The target is a bacterial DUF4440 domain-containing protein.

Target sequence: MTAPQSDRGTGEREQFLRWLEGTLHAAELALHDGDAEPRRALWSRQEPVSVLGAWRTAIGQEEVGALFTDLGRSFSECTSYSFELLAYDVVGDMAYTAGLEHTSTSVDGEPRTYTLRATQVYRREDGAWRVVHRHGDTVVVEPAATPVSPPEWAATTTGGGSA

Starting binder sequence: MAERILAVLDRLAGEPRVTVEEIAAALLEELGPEFLPEGLSYERIRRRLRRQAAVLKIYFDEDAESIRQYVRRRADFFERKLRRR

This is the structural model for those sequences.
């Protein structure tokens, strides 16, 4: 017998989303503009913490701190940052997000526009949300394992992009 | 720059639930006329100060020493951000 479904998490989900879209978003903008310290401040001060990044893995407070320092030195001139939320949940004092990060900034002085798949795990600590884990990686294009040709009518419409 | 930002934050520290909007308004009043460079609109500077206020709010909720250290380290960064076209 499963417990009855409860709707008591609705307010907590709304509060988490407000924090995500306000506080975390501001810290992400700062990071991508060369100021990693706000993003670092939103990271848990407990152990364990971890980052599985596209270019570097960091385990524990010292390595995560060093990673954010290096990212702050690498990023500058951010023109846009957005997180496209695809999935999330909040369960008690834990939460996760999964989605796509769309970024236009300069990396080591070179303008870049890119997308990362990002999953983050959060824990509420002393009344505030903190990040405890991040996995962020490039979008991998899988080889077609079973190619299916489009129908003839669809092939004539697949070359258009939107402006 | 640092000491002016710190003075704004010190005035707000006695309030139990300072919001991002309140920090932004106080920063705009203190810094806006001096840091509205030619060619930038009032709305653009207001938006930039609001973003800085959101960042400062993170530290405001931590402790006063963290705020002080952060602001002193990043004052030149904040000034460049306000002037960036």
């Amino acid at each position: 017998m499963t417990a009855p479904q409860s709707d008591r998490g609705t307010g907590e989900r709304e509060q988490f989303l407000r924090w995500l879209e306000g506080t975390l978003h501001a810290a992400e903008l700062a990071l991508h503009d060369g100021d990693a310290e706000p993003r670092r401040a939103l990271w848990s001060r407990q152990e364990p913490v971890s980052v599985l990044g596209a270019w570097r893995t960091a385990i524990g407070q010292e390595e995560v701190g060093a990673l954010f320092t290096d990212l702050g030195r690498s990023f500058s001139e951010c023109t846009s940052y957005s997180f496209e939320l695809l999935a999330y949940d909040v369960v008690g004092d834990m939460a996760y997000t999964a989605g796509l990060e769309h970024t236009s900034t300069s990396v080591d002085g070179e303008p870049r526009t890119y997308t990362l798949r990002a999953t983050q795990v959060y824990r509420r600590e002393d009344g505030a949300w903190r990040v405890v884990h991040r996995h962020g990686d490039t979008v991998v294009v899988e080889p077609a394992a079973t190619p299916v040709s489009p129908p003839e009518w669809a092939a004539t419409t697949t070359g258009g992009g939107s402006a | 720059m640092a000491e002016r930002i710190l003075a704004v934050l010190d005035r707000l520290a006695g309030e139990p639930r300072v919001t991002v909007e309140e920090i932004a308004a106080a920063l705009l009043e203190e810094l806006g006329p001096e840091f509205l460079p030619e060619g930038l609109s009032y709305e653009r500077i207001r938006r930039r100060l609001r973003r800085q206020a959101a960042v400062l709010k993170i530290y405001f909720d931590e402790d006063a020493e963290s705020i002080r250290q952060y602001v002193r380290r990043r004052a030149d960064f904040f000034e460049r951000k306000l002037r960036r076209r």

Every structure and binding outcome described here is a computational prediction, not a measurement.

We begin with Y59I in the binder's third helix and R74M in its fourth, a pair predicted to weaken binding. Both replace side chains that can hydrogen bond with hydrophobic ones. Neither this design nor the start has a reliable placement on the target, so contacts offer no explanation. The start remains our best so far, the incumbent.

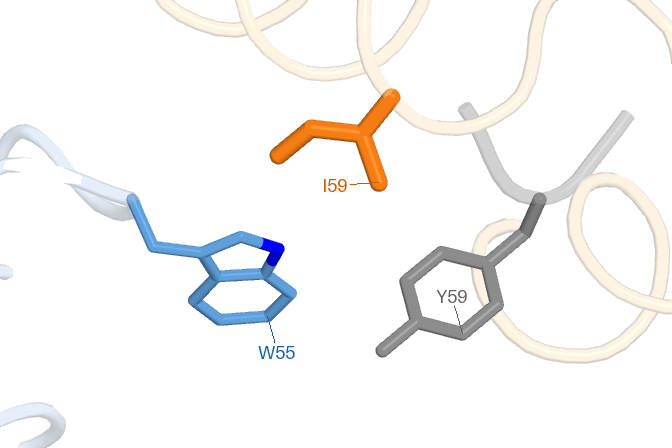
Y59I near target Trp55, with the old side chain gray, the new one orange and target residues blue. In every panel, a dashed line is a polar contact in that particular model; the discussion ignores those that don't recur across predictions.

Design 2 combines F77G in the fourth helix with R84Y in the tail, and the modelled interaction gets weaker. Glycine gives up an aromatic ring and tends to loosen helices, but the binding position is still too uncertain to say whether that matters.

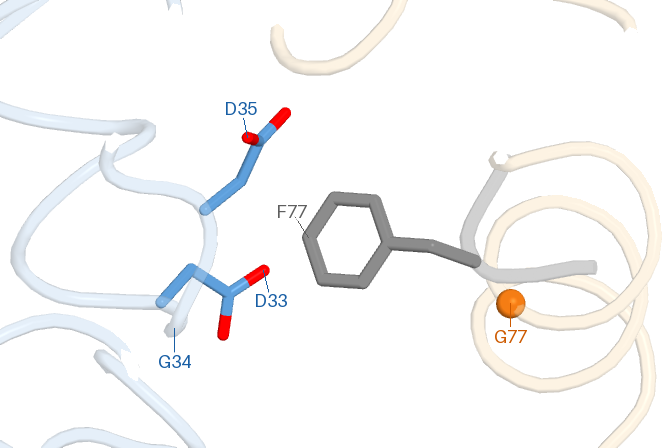
F77G with target Asp33, Gly34 and Asp35.

E62R in the third helix, together with R74Y, is predicted to be deleterious. One position reverses its charge and the other trades a positive charge for a ring. Again there is no trustworthy pose to interpret, and we keep the start.

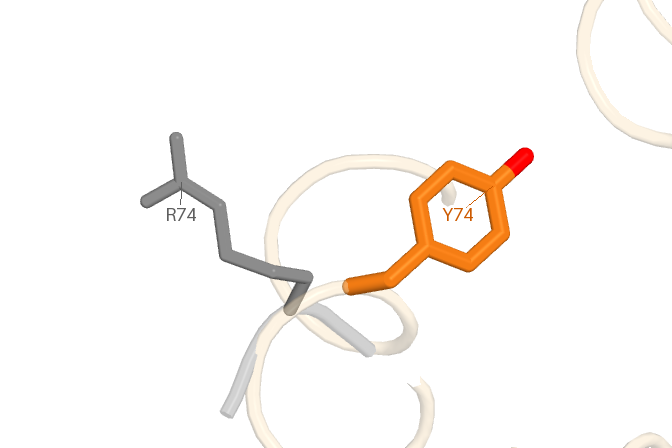
Close-up of R74Y on the binder.

Design 4 makes R17N in a loop and Q52R in the third helix, and is predicted to strengthen binding greatly. A well-defined complex appears, in which the new Arg52 forms a salt bridge with target Asp33, while Asn17 has no steady contact. A positive charge facing that aspartate is a plausible reason, although the two changes arrive together. This becomes the incumbent.

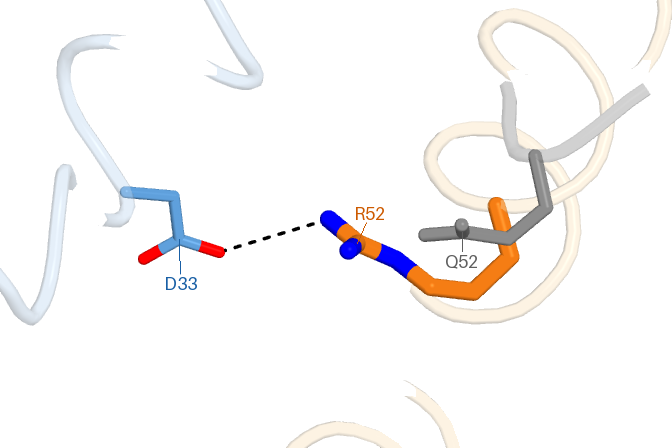
Q52R with target Asp33.

With F77M and F78L, neighbors in the fourth helix, the modelled interaction gets much weaker. The incumbent's Phe77 lies against target Gly34 and Asp35, while its Phe78 makes no lasting contact. Glycine leaves the backbone exposed, which may suit a flat ring better than flexible methionine. The variant has no dependable pose.

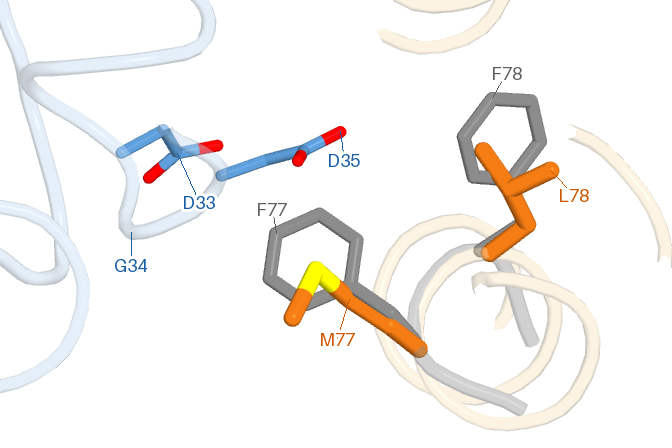
F77M and F78L overlaid on the incumbent's pose, with target Asp33, Gly34 and Asp35.

Design 6, R74H with F77N, is predicted to be strongly deleterious. Binder Arg74 normally rests against target Asp35 and Glu37 and forms a salt bridge with Asp35. Histidine is shorter and mostly uncharged, and asparagine lacks the broad face of Phe77. Either loss could explain why the complex becomes uncertain.

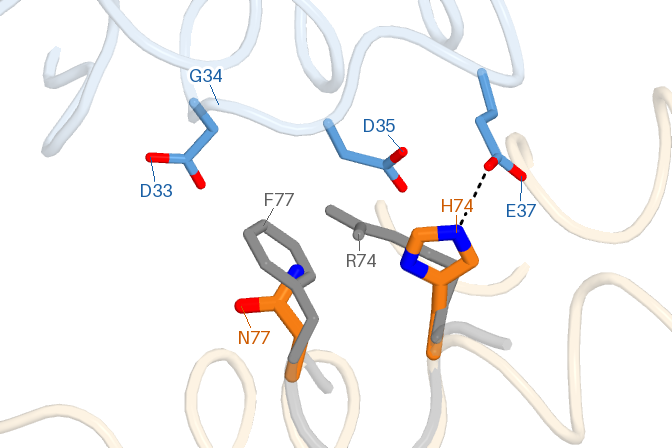
R74H and F77N with target Asp33, Gly34, Asp35 and Glu37.

Next come K81R in the fourth helix and R85Q at the binder's tip, which are predicted to weaken binding. Lys81 packs against target Asp33, hydrogen bonds to its backbone, and makes salt bridges with both Asp33 and Glu77. Arginine keeps the Asp33 contacts but loses Glu77. Position 85 stays out of steady contact, though it gives up a positive charge, so either change may contribute.

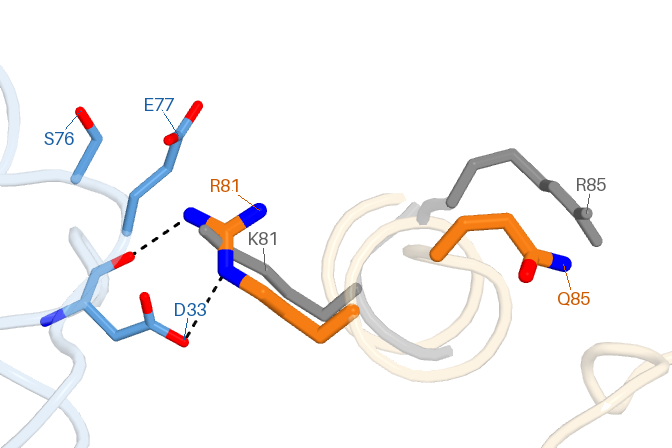
K81R and R85Q with target Asp33, Ser76 and Glu77.

Design 8 brings Y70F and R73H to the fourth helix, and predicted binding weakens sharply. The binder's Tyr70 hydrogen bonds to target Asp35 and leans on Glu37 and Pro38, while its Arg73 forms a salt bridge with Glu37. Phenylalanine keeps the ring without the hydroxyl, and histidine largely gives up the charge. No reliable pose remains, suggesting that at least one of these polar contacts matters.

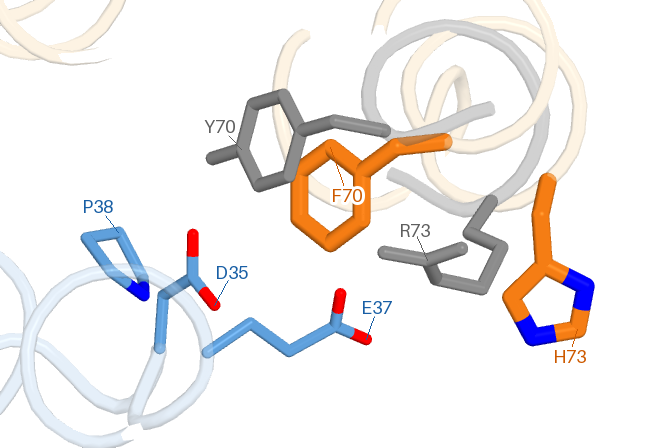
Y70F and R73H overlaid on the incumbent's pose, with target Asp35, Glu37 and Pro38.

For Y59T with K81N, the modelled interaction gets far weaker. Binder Tyr59 covers target Pro38, a favorable pairing of rings that little threonine cannot reproduce. Asparagine has neither the reach nor the charge that Lys81 offers target Asp33 and Glu77. The binder's placement becomes unclear.

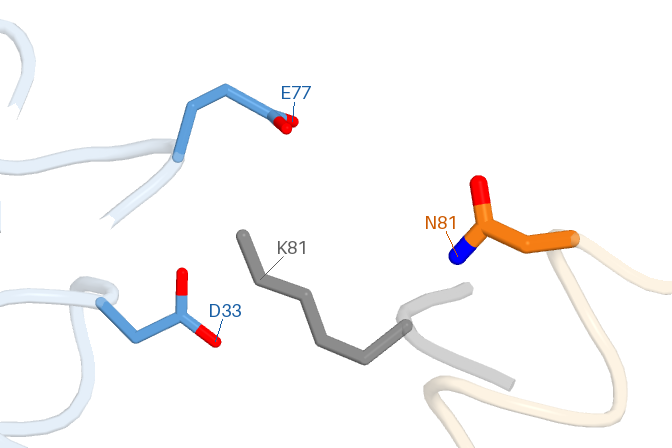
K81N overlaid on the incumbent's pose, with target Asp33 and Glu77.

Design 10 pairs Y70N with R84K and is predicted to be highly deleterious. Asparagine can hydrogen bond, but has no ring to lay on target Glu37 and Pro38. In the binder's tail, Arg84 had a salt bridge with target Glu77, and lysine preserves the charge. That makes position 70 the likelier cause, though we have no firm pose to check.

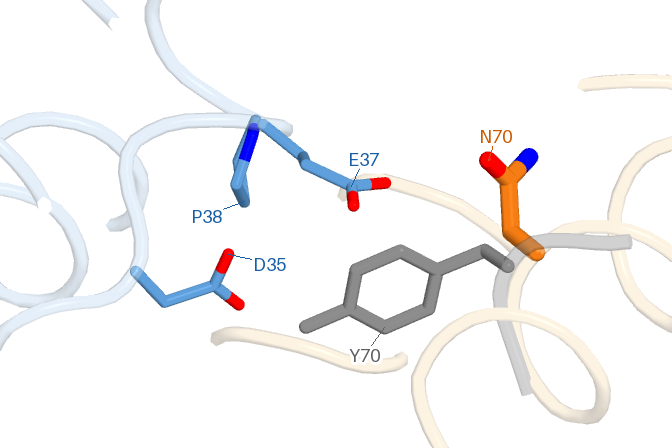
Y70N overlaid on the incumbent's pose, with target Asp35, Glu37 and Pro38.

R52A and Y70D together are predicted to weaken binding substantially. Alanine cannot form the salt bridge to target Asp33, and aspartate puts a negative charge where tyrosine sat beside target Asp35 and Glu37. Lost attraction and new repulsion could both explain why the pose is no longer well defined.

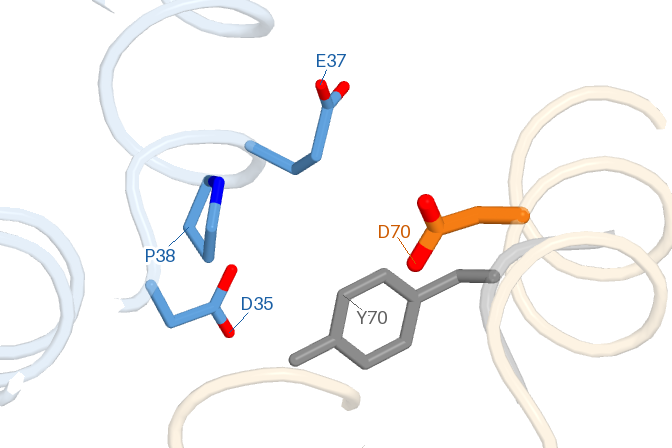
Y70D with target Asp35, Glu37 and Pro38.

In design 12 we have R73A and R74H, and the modelled interaction gets much weaker. These adjacent binder arginines supply salt bridges to target Glu37 and Asp35, respectively. Their short replacements offer little charge to this acidic stretch, which may be why no convincing complex emerges.

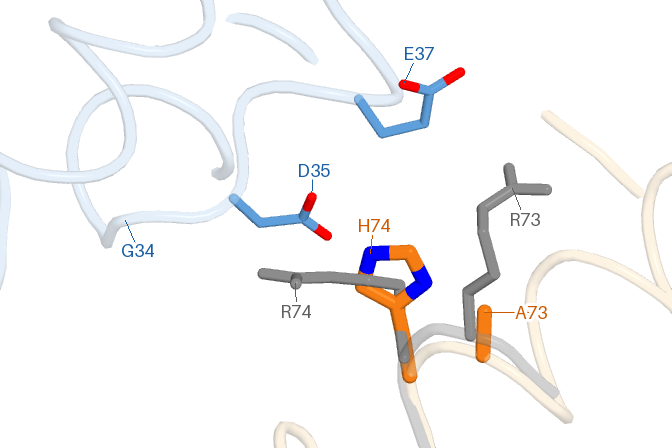
R73A and R74H with target Gly34, Asp35 and Glu37.

The prediction for R52Y with R73W is strongly deleterious. Aromatic rings replace the arginines that paired with target Asp33 and Glu37, and the binder cannot be placed with confidence. Bulk seems a poor substitute for charge at one or both positions.

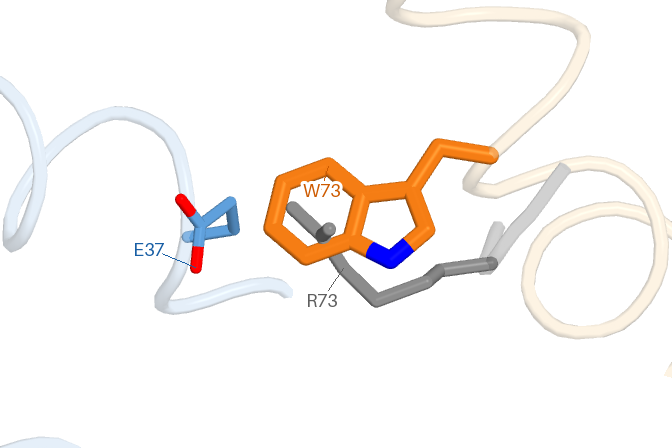
R73W with target Glu37.

Design 14 makes L36A in the second helix and Y42E in the third, and is predicted to be beneficial. Neither position touches the target consistently, before or after, so contacts do not explain the gain. Alanine and glutamate both suit helices, and the effect might lie within the binder's own fold. We carry both forward in the new incumbent.

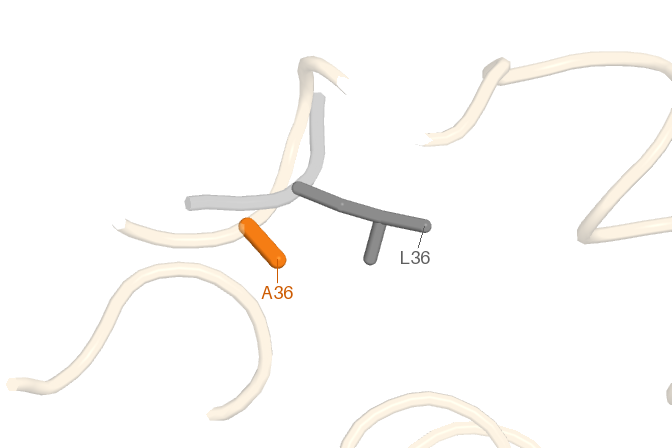
Close-up of L36A on the binder.

With V55A in the third helix and I67A in the fourth, the modelled interaction gets stronger. Binder Val55 packed against target Pro38, whereas alanine only grazes Ala26, Ala30 and Pro38. Position 67 has no steady contact either way, and binder Arg84 loses its hold on target Glu77. Smaller side chains may let the helices settle better, but the contacts show no clear cause. This design takes over as the incumbent.

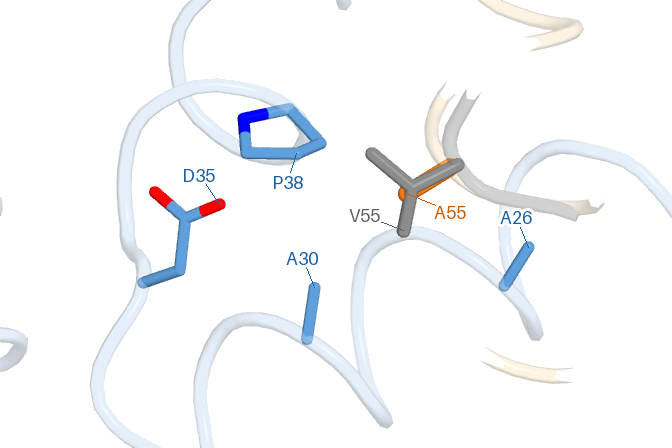
V55A with target Ala26, Ala30, Asp35 and Pro38.

Design 16, with E15R in a loop and F60Y in the third helix, is predicted to weaken binding. Neither position engages the target in either design. Elsewhere, binder Arg84 regains its salt bridge with target Glu77, while binder Tyr70 stops packing against target Glu37. Any effect is presumably indirect, and extra positive charge evidently does not guarantee a better prediction.

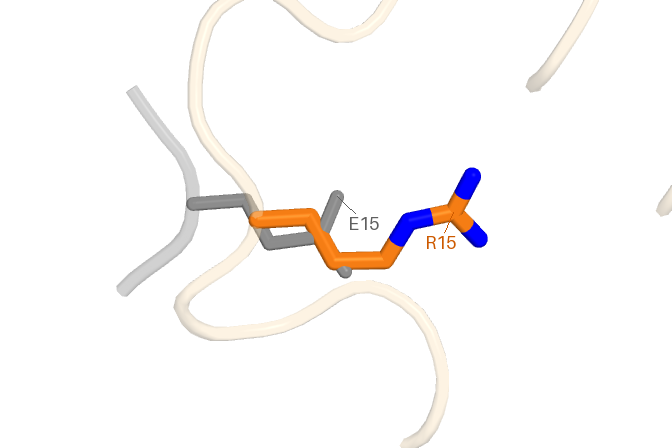
Close-up of E15R on the binder.

R73S with R74K is predicted to be severely deleterious. In the incumbent, Arg74 hydrogen bonds to the backbone of target Gly34 as well as pairing with Asp35. Lysine keeps the charge but lacks arginine's flat, branched tip, and serine cannot replace the salt bridge from Arg73 to target Glu37. The pose becomes unreliable, and either change could be responsible.

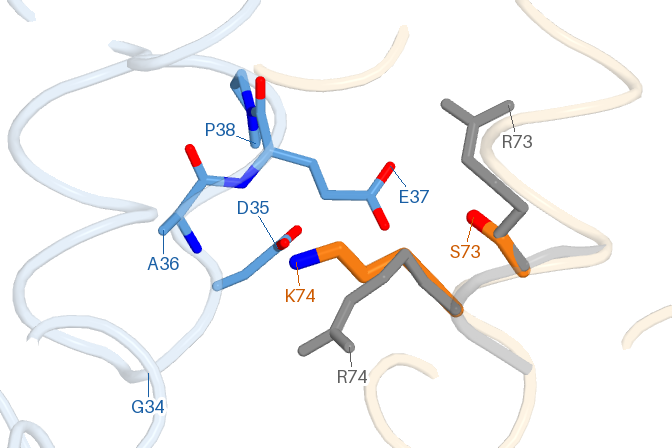
R73S and R74K overlaid on the incumbent's pose, with target Gly34 through Pro38.

Design 18 combines E34L in the second helix with R52Q, and the modelled interaction gets weaker. Binder position 34 makes no steady contact as either residue. Restoring glutamine at 52 removes the salt bridge to target Asp33, although binder Arg84 recovers its contact with target Glu77. The complex persists, so Arg52 looks helpful rather than indispensable in this background.

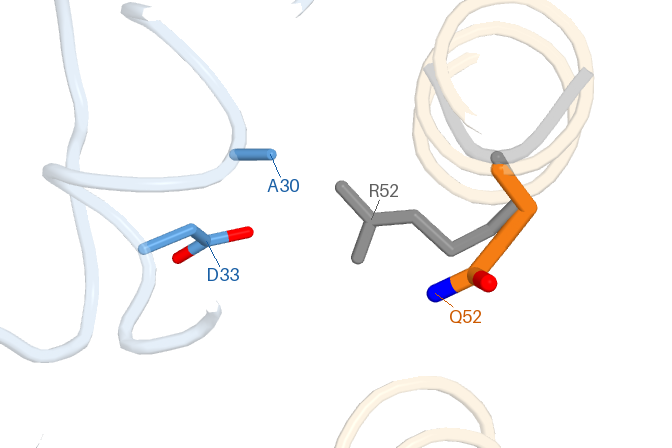
R52Q with target Ala30 and Asp33.

The best overall is design 15, carrying R17N, L36A, Y42E, Q52R, V55A and I67A. It has a confidently modelled interface and is predicted to bind far more strongly than the start.

Its sequence is: MAERILAVLDRLAGEPNVTVEEIAAALLEELGPEFAPEGLSEERIRRRLRRRAAALKIYFDEDAESARQYVRRRADFFERKLRRR

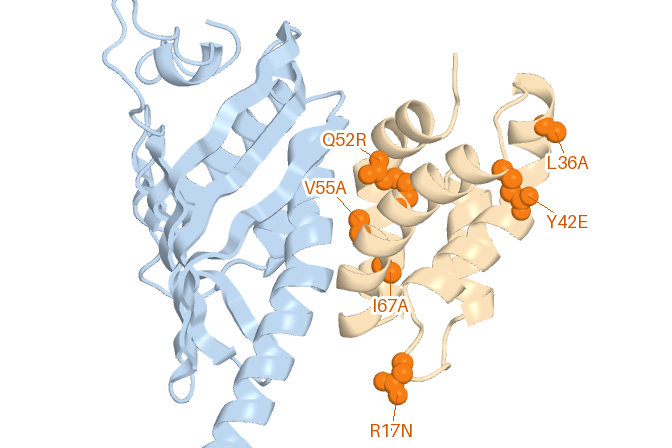
The whole final complex, with the target pale blue, the binder pale orange and side chains that differ from the start as orange spheres.

So what does this target want? The predictions favor long, positively charged side chains along its acidic stretch from Asp33 to Glu37. The binder's Arg51, Arg52 and Lys81 converge on Asp33, its Arg74 meets Asp35, and its Arg73 meets Glu37. Several also grip target backbone: Arg51 at Cys78, Arg74 at Gly34 and Lys81 at Asp33.

Alongside those charges, the predictions favor rings. Binder Phe77 covers target Asp33 through Asp35. Binder Tyr59 and Tyr70 both pack on target Pro38, and hydrogen bond to the backbone of Glu37 and to Asp35, respectively. Binder Ile58 adds hydrophobic packing against target Thr23 and Ala27, and a small residue fits at binder position 55. Arg51 and Ile58 were never varied, so their roles rest on the modelled structure alone.

The predictions disfavor shortening or neutralizing those basic residues, removing the rings, or putting an acid at binder position 70. A salt bridge to target Glu77 appears optional, since the best design does without one. Because the changes always came in pairs, these preferences are firmer as a pattern than for any single residue.